Fitting a minibinder to the loops of a tautomerase

This site on a tautomerase enzyme from Hyphomicrobiales poses an awkward chemical problem. It is built mostly from loops, where oily and aromatic side chains lie among charges and exposed backbone. A binder must cover the former without leaving the latter short of partners.

The target sequence: MPVTRIVTGDWARGREIEVIEAVQSAMLAALKIPDWDRDVTVDTYSDTQRIVPTGRSQRFTRVEITMFAGRSIETKRSLYKTLVQNLAALGVPELEIKIVLNEQPLENWGVRGGLPASEIELSFKVDIYSDNRAGAFTIRKRPYRHNRRTADFA

The starting design, a helical minibinder of 94 residues: PPSPEEAAEEAALAAAVARALGPGSPPGQLFRMTDEEFLEFLEALEKEAQSPAELNYVRKIRRIFEEILRRAGTAGEKQDAKIMILHGIIFRPQ

This is the structural model for those sequences.
Amino acid sequence: MPVTRIVTGDWARGREIEVIEAVQSAMLAALKIPDWDRDVTVDTYSDTQRIVPTGRSQRFTRVEITMFAGRSIETKRSLYKTLVQNLAALGVPELEIKIVLNEQPLENWGVRGGLPASEIELSFKVDIYSDNRAGAFTIRKRPYRHNRRTADFA
Amino acid sequence: PPSPEEAAEEAALAAAVARALGPGSPPGQLFRMTDEEFLEFLEALEKEAQSPAELNYVRKIRRIFEEILRRAGTAGEKQDAKIMILHGIIFRPQ
């Protein structure tokens, strides 16, 4: 999470890594995702393979980010600003950057070999404790206490 | 402490997010936690971290959440921290 597609023109051929890193860096800074959370693809198209909005150049760049729903508008503003700054540093005119977020509920994400993300247990250790997975389990008492005392929730 | 109106708005926001994330789903419980319960949850994640990278990330989110609390940050900012943990730790690729 997130899953990101970058669509741009031929100017980026041979510079795909720069474009990917500019977008990934913006997501690290604005969304504060961990370094291992990386799923970014760039597609380059010639002038015969795509049409851009009127008055835009082959540098027109669209960033499509699919992510879990629920991030604040403040975070989205920071994301848009940082994406624009980073892509502009590569020579994409600021007015030629289009960003689209596709926010998805948990049930629309297949994770852990095909489970809906909505079905994953919240406890960090619960699945490991009851499942003897090779090389990655821990025997523990309760690692977290919530919802056990109704008076504590009042 | 929040006023009665602020508390009601926070509860409504948390309920709306829980419905969007799957009502009754285990991950939706994050958005029902009080500030203190969420800090306790982060402490448990720190103690159970399986790598230095994981530990460092959880500590980063804890510092962000504590800063939000110190400056009386919004419910949306608190929600961001919960989503960071959900995405970065709970659902990280295995």

All structures and binding effects here are computed, not measured. Each variant is made from the best design so far, called the parent, and compared with it.

1. Problem: What would you expect isoleucine 83 to asparagine, in the binder's fifth helix, to do to binding? Solution: Weaken it greatly, by prediction. Ile83 rests against the target's Gly70 and Arg71, whereas the variant cannot be placed reliably at all. A polar amide is probably a poor substitute for that nonpolar contact. The parent stays.

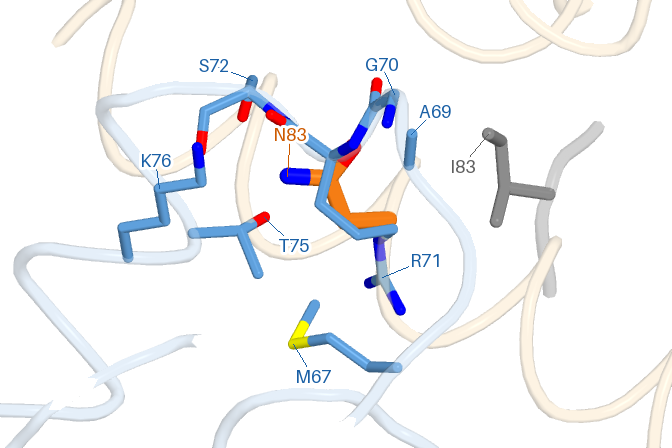
Isoleucine 83 to asparagine, laid onto the parent's pose, with the old side chain gray, the new one orange and target residues, including Gly70 and Arg71, blue. These views use one predicted model apiece and draw its polar contacts as dashes; the description keeps to bonds found in a majority of the models.

2. Problem: Methionine 84 to glutamine, in the same helix: good idea or bad? Solution: Neither, as predicted binding holds steady. Both side chains are long and flexible, and both lie against the target's Lys32. Methionine is retained.

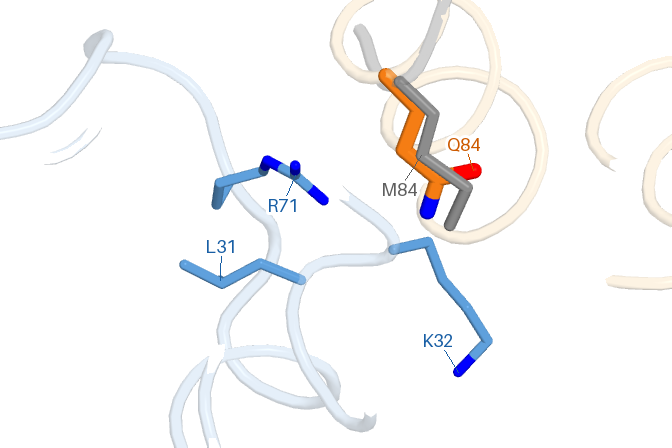
Methionine 84 to glutamine, beside target Leu31, Lys32 and Arg71.

3. Problem: Do proline 27 to leucine, in the second helix, and glycine 88 to leucine, in the fifth, improve affinity? Solution: Yes, predicted affinity improves greatly, and this becomes the parent. Pro27 touches the target's Leu106 and Ser118, while Leu27 reaches a hydrophobic cluster of Leu106, Ile120 and Leu122. Gly88 only grazes the target's Pro34 and Trp36, while Leu88 settles against that tryptophan. Burying more nonpolar surface probably helps, though the credit belongs to the pair.

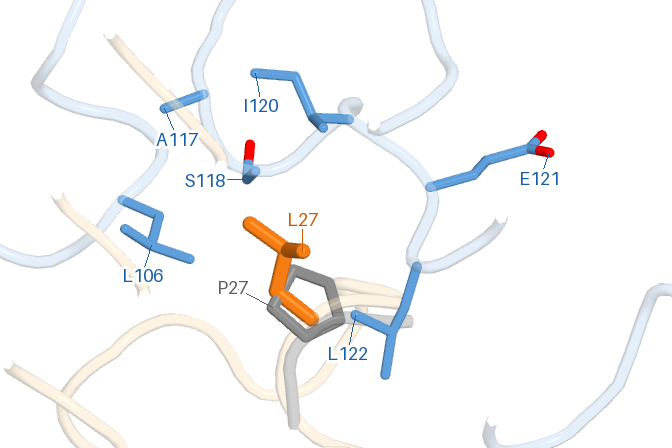
Proline 27 to leucine, near target Leu106, Ile120 and Leu122.

4. Problem: What should phenylalanine 41 to isoleucine, in the third helix, and arginine 92 to lysine, in the tail, do to binding? Solution: Probably nothing, the prediction says. Position 41 trades the target's Leu122 and Phe124 for Val126. Lys92 still touches the target's Phe153 but lacks arginine's hydrogen bonds to the backbone of Asp152 and Phe153. Each change preserves its chemical class, which may explain the tolerance. Neither is kept.

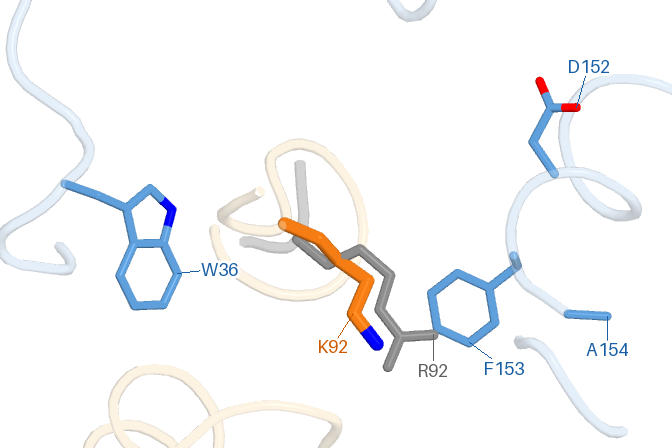
Arginine 92 to lysine, near target Trp36, Asp152 and Phe153.

5. Problem: Leucine 27 to phenylalanine, with aspartate 80 to serine in the fifth helix: good idea or bad? Solution: Bad, since modelled binding drops, and the parent stays. Asp80 forms a salt bridge with the target's Arg71 and hydrogen bonds with Ser72 and Thr75, all of which the short, neutral serine gives up. Phe27 keeps the target's Leu106 and Leu122 but loses Ile120. The lost polar network is a plausible cause, but either change could contribute.

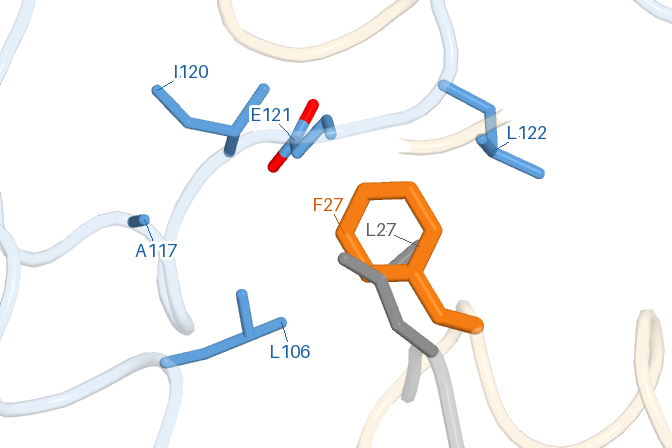
Leucine 27 to phenylalanine, near target Leu106, Ile120 and Leu122.

6. Problem: Does affinity improve with serine 25 to aspartate, in the loop before the second helix, and histidine 87 to asparagine, in the fifth? Solution: No, predicted affinity is steady, and neither is kept. Asp25 loses serine's hydrogen bond to the target's Ser118 backbone. Asn87 leaves the target's Ile33, Pro34 and Phe68 but hydrogen bonds to Asp37 and the Met1 backbone. The binder shifts, and the new contacts may offset the losses.

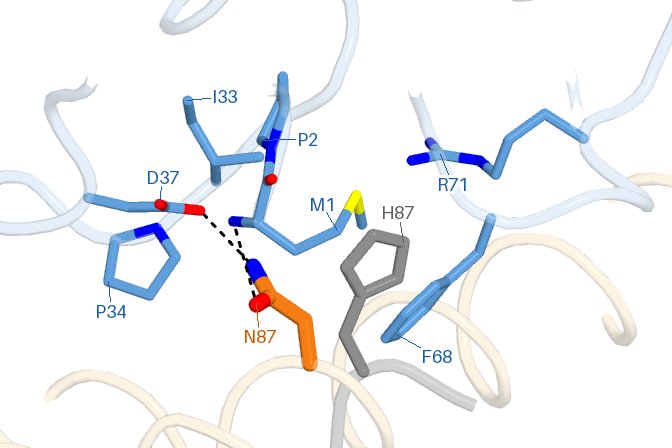
Histidine 87 to asparagine, near target Met1, Ile33, Asp37 and Phe68.

7. Problem: What would you expect from isoleucine 83 to asparagine on the current parent? Solution: Weaker predicted binding. Ile83 here contacts the target's Phe68, Gly70 and Arg71. Asparagine keeps Arg71 and adds a hydrogen bond to the target's Ala69 backbone, which apparently does not repay the lost packing. Isoleucine stays.

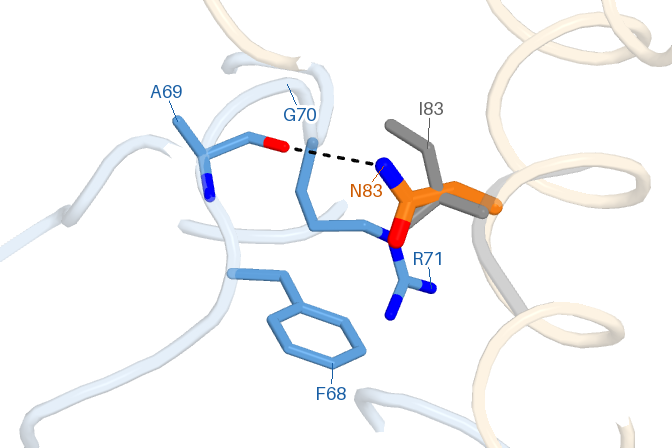
Isoleucine 83 to asparagine, beside target Phe68, Ala69, Gly70 and Arg71.

8. Problem: Leucine 21 to alanine, in the first helix: good idea or bad? Solution: Neither, with computed binding about level. Alanine loses leucine's contact with the target's Leu106, but the binder's Pro26 now meets that residue, perhaps compensating. The parent stays.

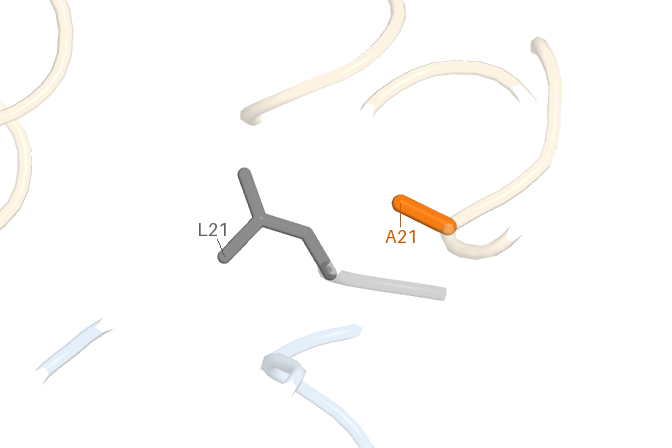
Leucine 21 to alanine, with the parent laid onto the variant's pose.

9. Problem: Does glutamine 50 to glutamate, in the loop after the third helix, improve affinity? Solution: No, it is predicted to stay about the same. Gln50 only brushes the target's Phe153 and Ala154. Glutamate brings a negative charge near the target's Asp152, but any repulsion seems small, possibly because water screens it. The change is not kept.

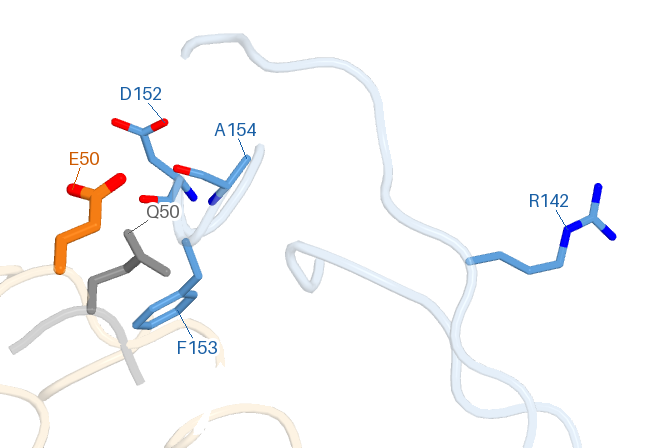
Glutamine 50 to glutamate, near target Arg142, Asp152, Phe153 and Ala154.

10. Problem: What, if anything, should leucine 27 to methionine do to binding? Solution: Next to nothing, by prediction. Methionine holds the target's Leu106 and Ile120 while letting go of Leu122. Another flexible, oily side chain seems to serve this cluster about equally well. Leucine stays.

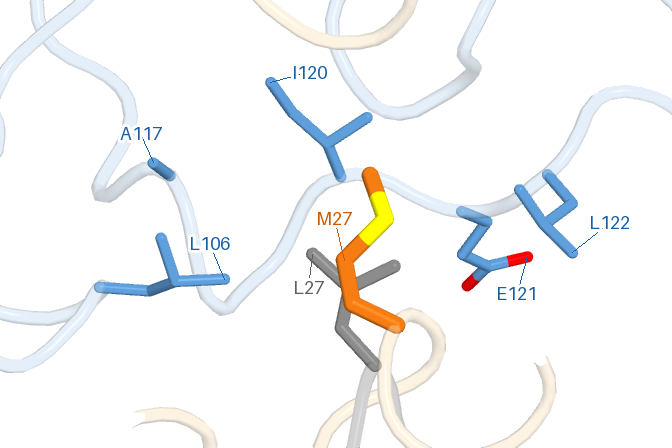
Leucine 27 to methionine, near target Leu106, Ile120 and Leu122.

11. Problem: Leucine 88 to alanine: good idea or bad? Solution: Neither, as modelled binding holds and the parent stays. Alanine still reaches the target's Trp36, so leucine's bulk appears unnecessary. This hints that Leu27 drives the gain in variant 3, although replacing glycine with either residue could also steady the fifth helix.

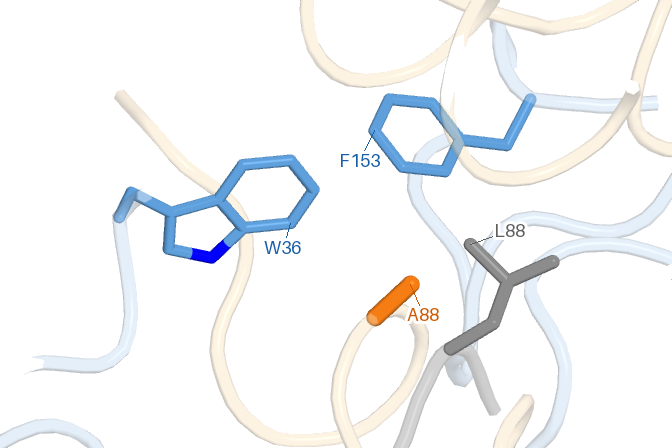
Leucine 88 to alanine, beside target Trp36 and Phe153.

12. Problem: Do serine 25 to tyrosine and proline 26 to alanine, where the second helix begins, improve affinity? Solution: No, predicted affinity drops, and neither is kept. Tyr25 bonds backbone to backbone with the target's Ser118, serine's old partner, and leans on Glu119 and Glu121. Ala26 keeps proline's contact with the target's Glu121 and adds a backbone hydrogen bond with Ile120. These contacts do not explain the drop, though the binder's Leu27 does lose Ile120, and proline's rigidity may be missed.

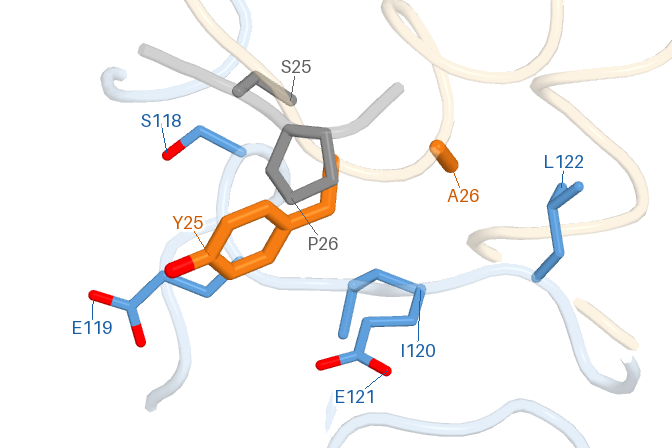
Serine 25 to tyrosine and proline 26 to alanine, overlaid on the variant's pose beside target Ser118 through Leu122.

13. Problem: What would you expect alanine 53 to valine, in the fourth helix, to do? Solution: Probably nothing, since computed binding is level. Both residues touch the target's Trp36, and the larger valine finds no new partner. Alanine stays.

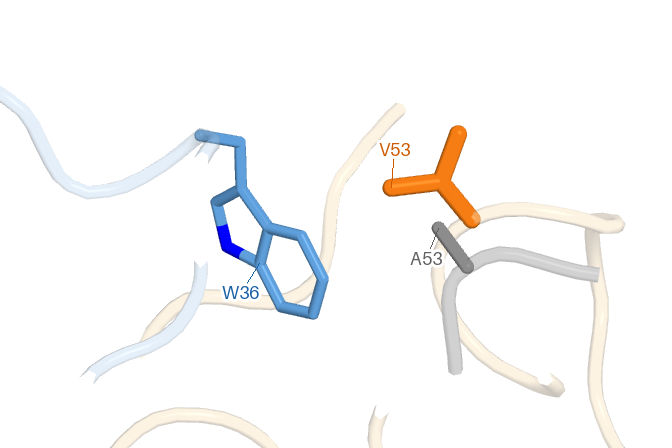
Alanine 53 to valine, beside target Trp36.

14. Problem: Leucine 27 to arginine: good idea or bad? Solution: Bad, with a steep fall in predicted binding. Leucine nestles among the target's Leu106, Ile120 and Leu122, while the variant has no dependable bound arrangement. Stripping water from a charge to bury it among oily groups is probably too costly. Leucine stays.

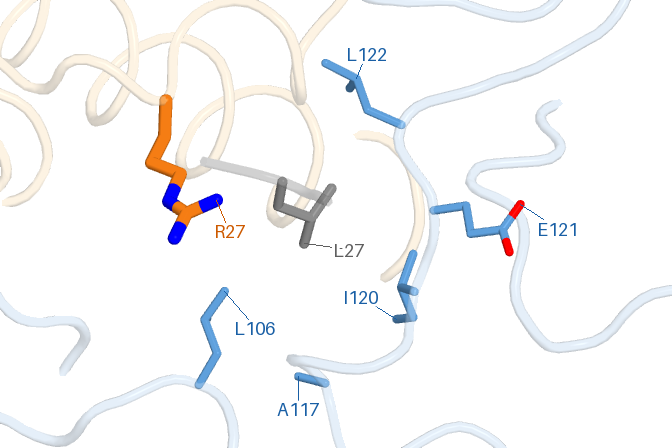
Leucine 27 to arginine, laid onto the parent's pose near target Leu106, Ile120 and Leu122.

15. Problem: Does glutamine 29 to valine, in the second helix, improve affinity? Solution: Yes, predicted affinity improves, making this the new parent. Gln29 lies against the target's Leu122, which valine scarcely reaches, so local contacts do not explain the gain. The effect may be indirect: elsewhere, the binder's Asp80 gains packing with the target's Ser72.

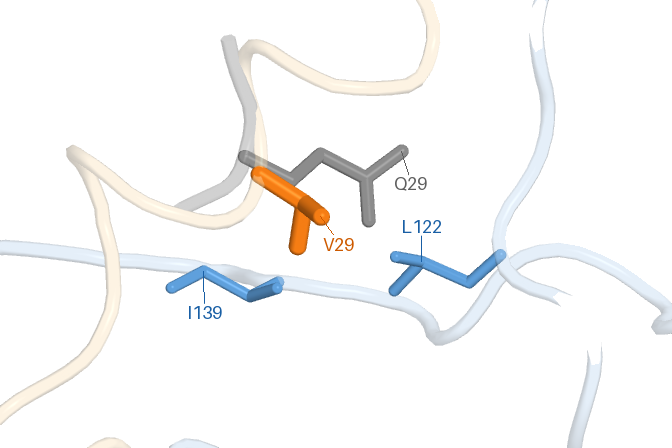
Glutamine 29 to valine, overlaid on the variant's pose near target Leu122 and Ile139.

16. Problem: With Val29 in the binder, what should isoleucine 83 to asparagine do? Solution: Weaken binding sharply, by prediction. Asparagine retains the target's Arg71 but loses Phe68 and Gly70, and the binder's Leu27 slips off the target's Leu122. Position 83 again appears to need nonpolar bulk, and isoleucine stays.

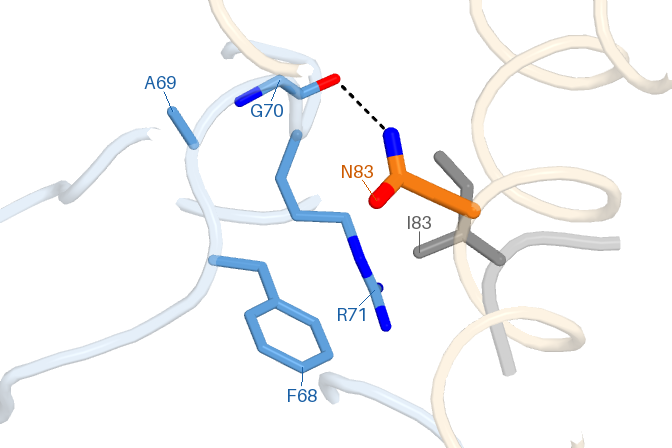
Isoleucine 83 to asparagine, near target Phe68, Gly70 and Arg71.

17. Problem: Methionine 84 to glutamine on this parent: good idea or bad? Solution: Bad this time, as predicted binding drops. Either residue touches the target's Lys32, so that contact cannot explain the difference from variant 2. Farther away, the binder's Leu21 loses the target's Ala69 and Leu106, and its backbone hydrogen bond passes to its neighbor Ala20. The cost seems to depend on the surrounding design. Methionine stays.

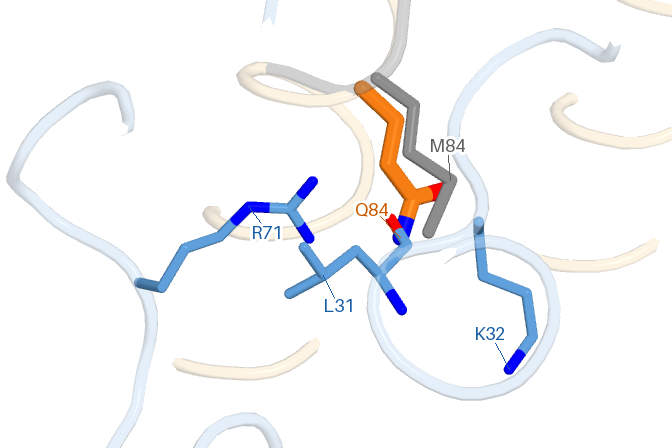
Methionine 84 to glutamine, near target Leu31, Lys32 and Arg71.

18. Problem: Does phenylalanine 41 to aspartate improve affinity? Solution: No, modelled affinity falls greatly, and the parent stays. Phe41 covers the target's Leu122, Phe124 and Val126. Aspartate keeps only Phe124 of these and forms a salt bridge with the target's Arg142 as the binder shifts. That charge pair apparently cannot replace the lost hydrophobic contact.

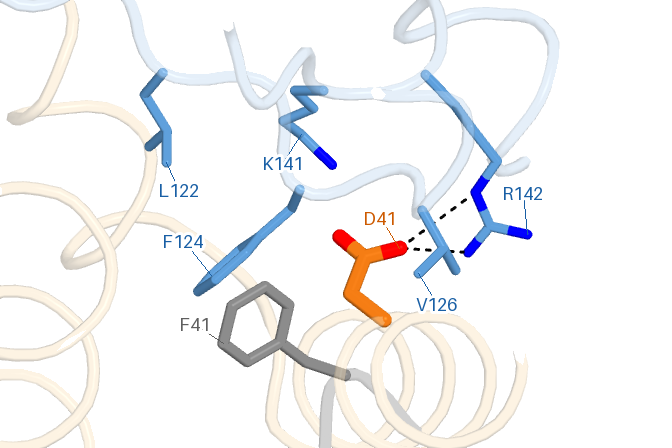
Phenylalanine 41 to aspartate, near target Leu122, Phe124, Val126 and Arg142.

The best design overall is variant 15, which carries proline 27 to leucine, glutamine 29 to valine and glycine 88 to leucine. Its interface is confidently modelled, and it is predicted to bind far better than the start.

Its sequence: PPSPEEAAEEAALAAAVARALGPGSPLGVLFRMTDEEFLEFLEALEKEAQSPAELNYVRKIRRIFEEILRRAGTAGEKQDAKIMILHLIIFRPQ

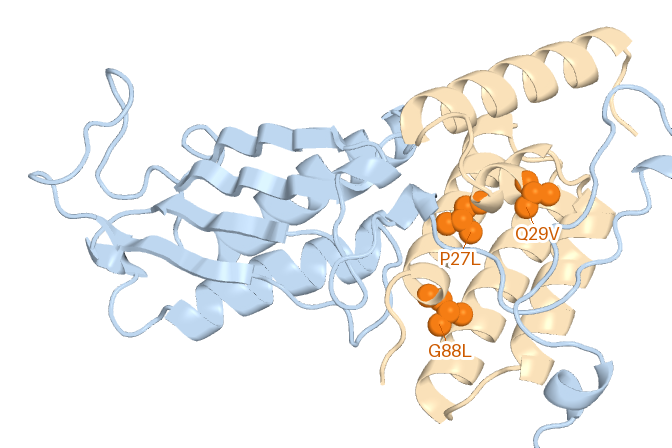
The final complex, with the target pale blue, the binder pale orange and the changed side chains Leu27, Val29 and Leu88 as orange spheres.

What does this target want from a binder? The predictions favor nonpolar side chains at binder positions 27, 41 and 83. Leucine or methionine at 27 suits the target's cluster of Leu106, Ile120 and Leu122. Phenylalanine at 41 covers the target's Leu122, Phe124 and Val126, with isoleucine tolerated in a paired change. Isoleucine at 83 fits against the target's Phe68, Gly70 and Arg71.

Around these, the predictions favor valine at binder position 29, for unclear reasons, and methionine at 84. They also support keeping the binder's Asp80, with its polar links to the target's Arg71, Ser72 and Thr75, and the binder's Ser25 and Pro26, though that evidence comes from paired changes. Facing the target's Trp36, alanine is enough at binder position 53 or 88. The things to avoid are arginine at 27, aspartate at 41 and asparagine at 83: where such changes trade nonpolar packing for a hydrogen bond or salt bridge, predicted binding still falls.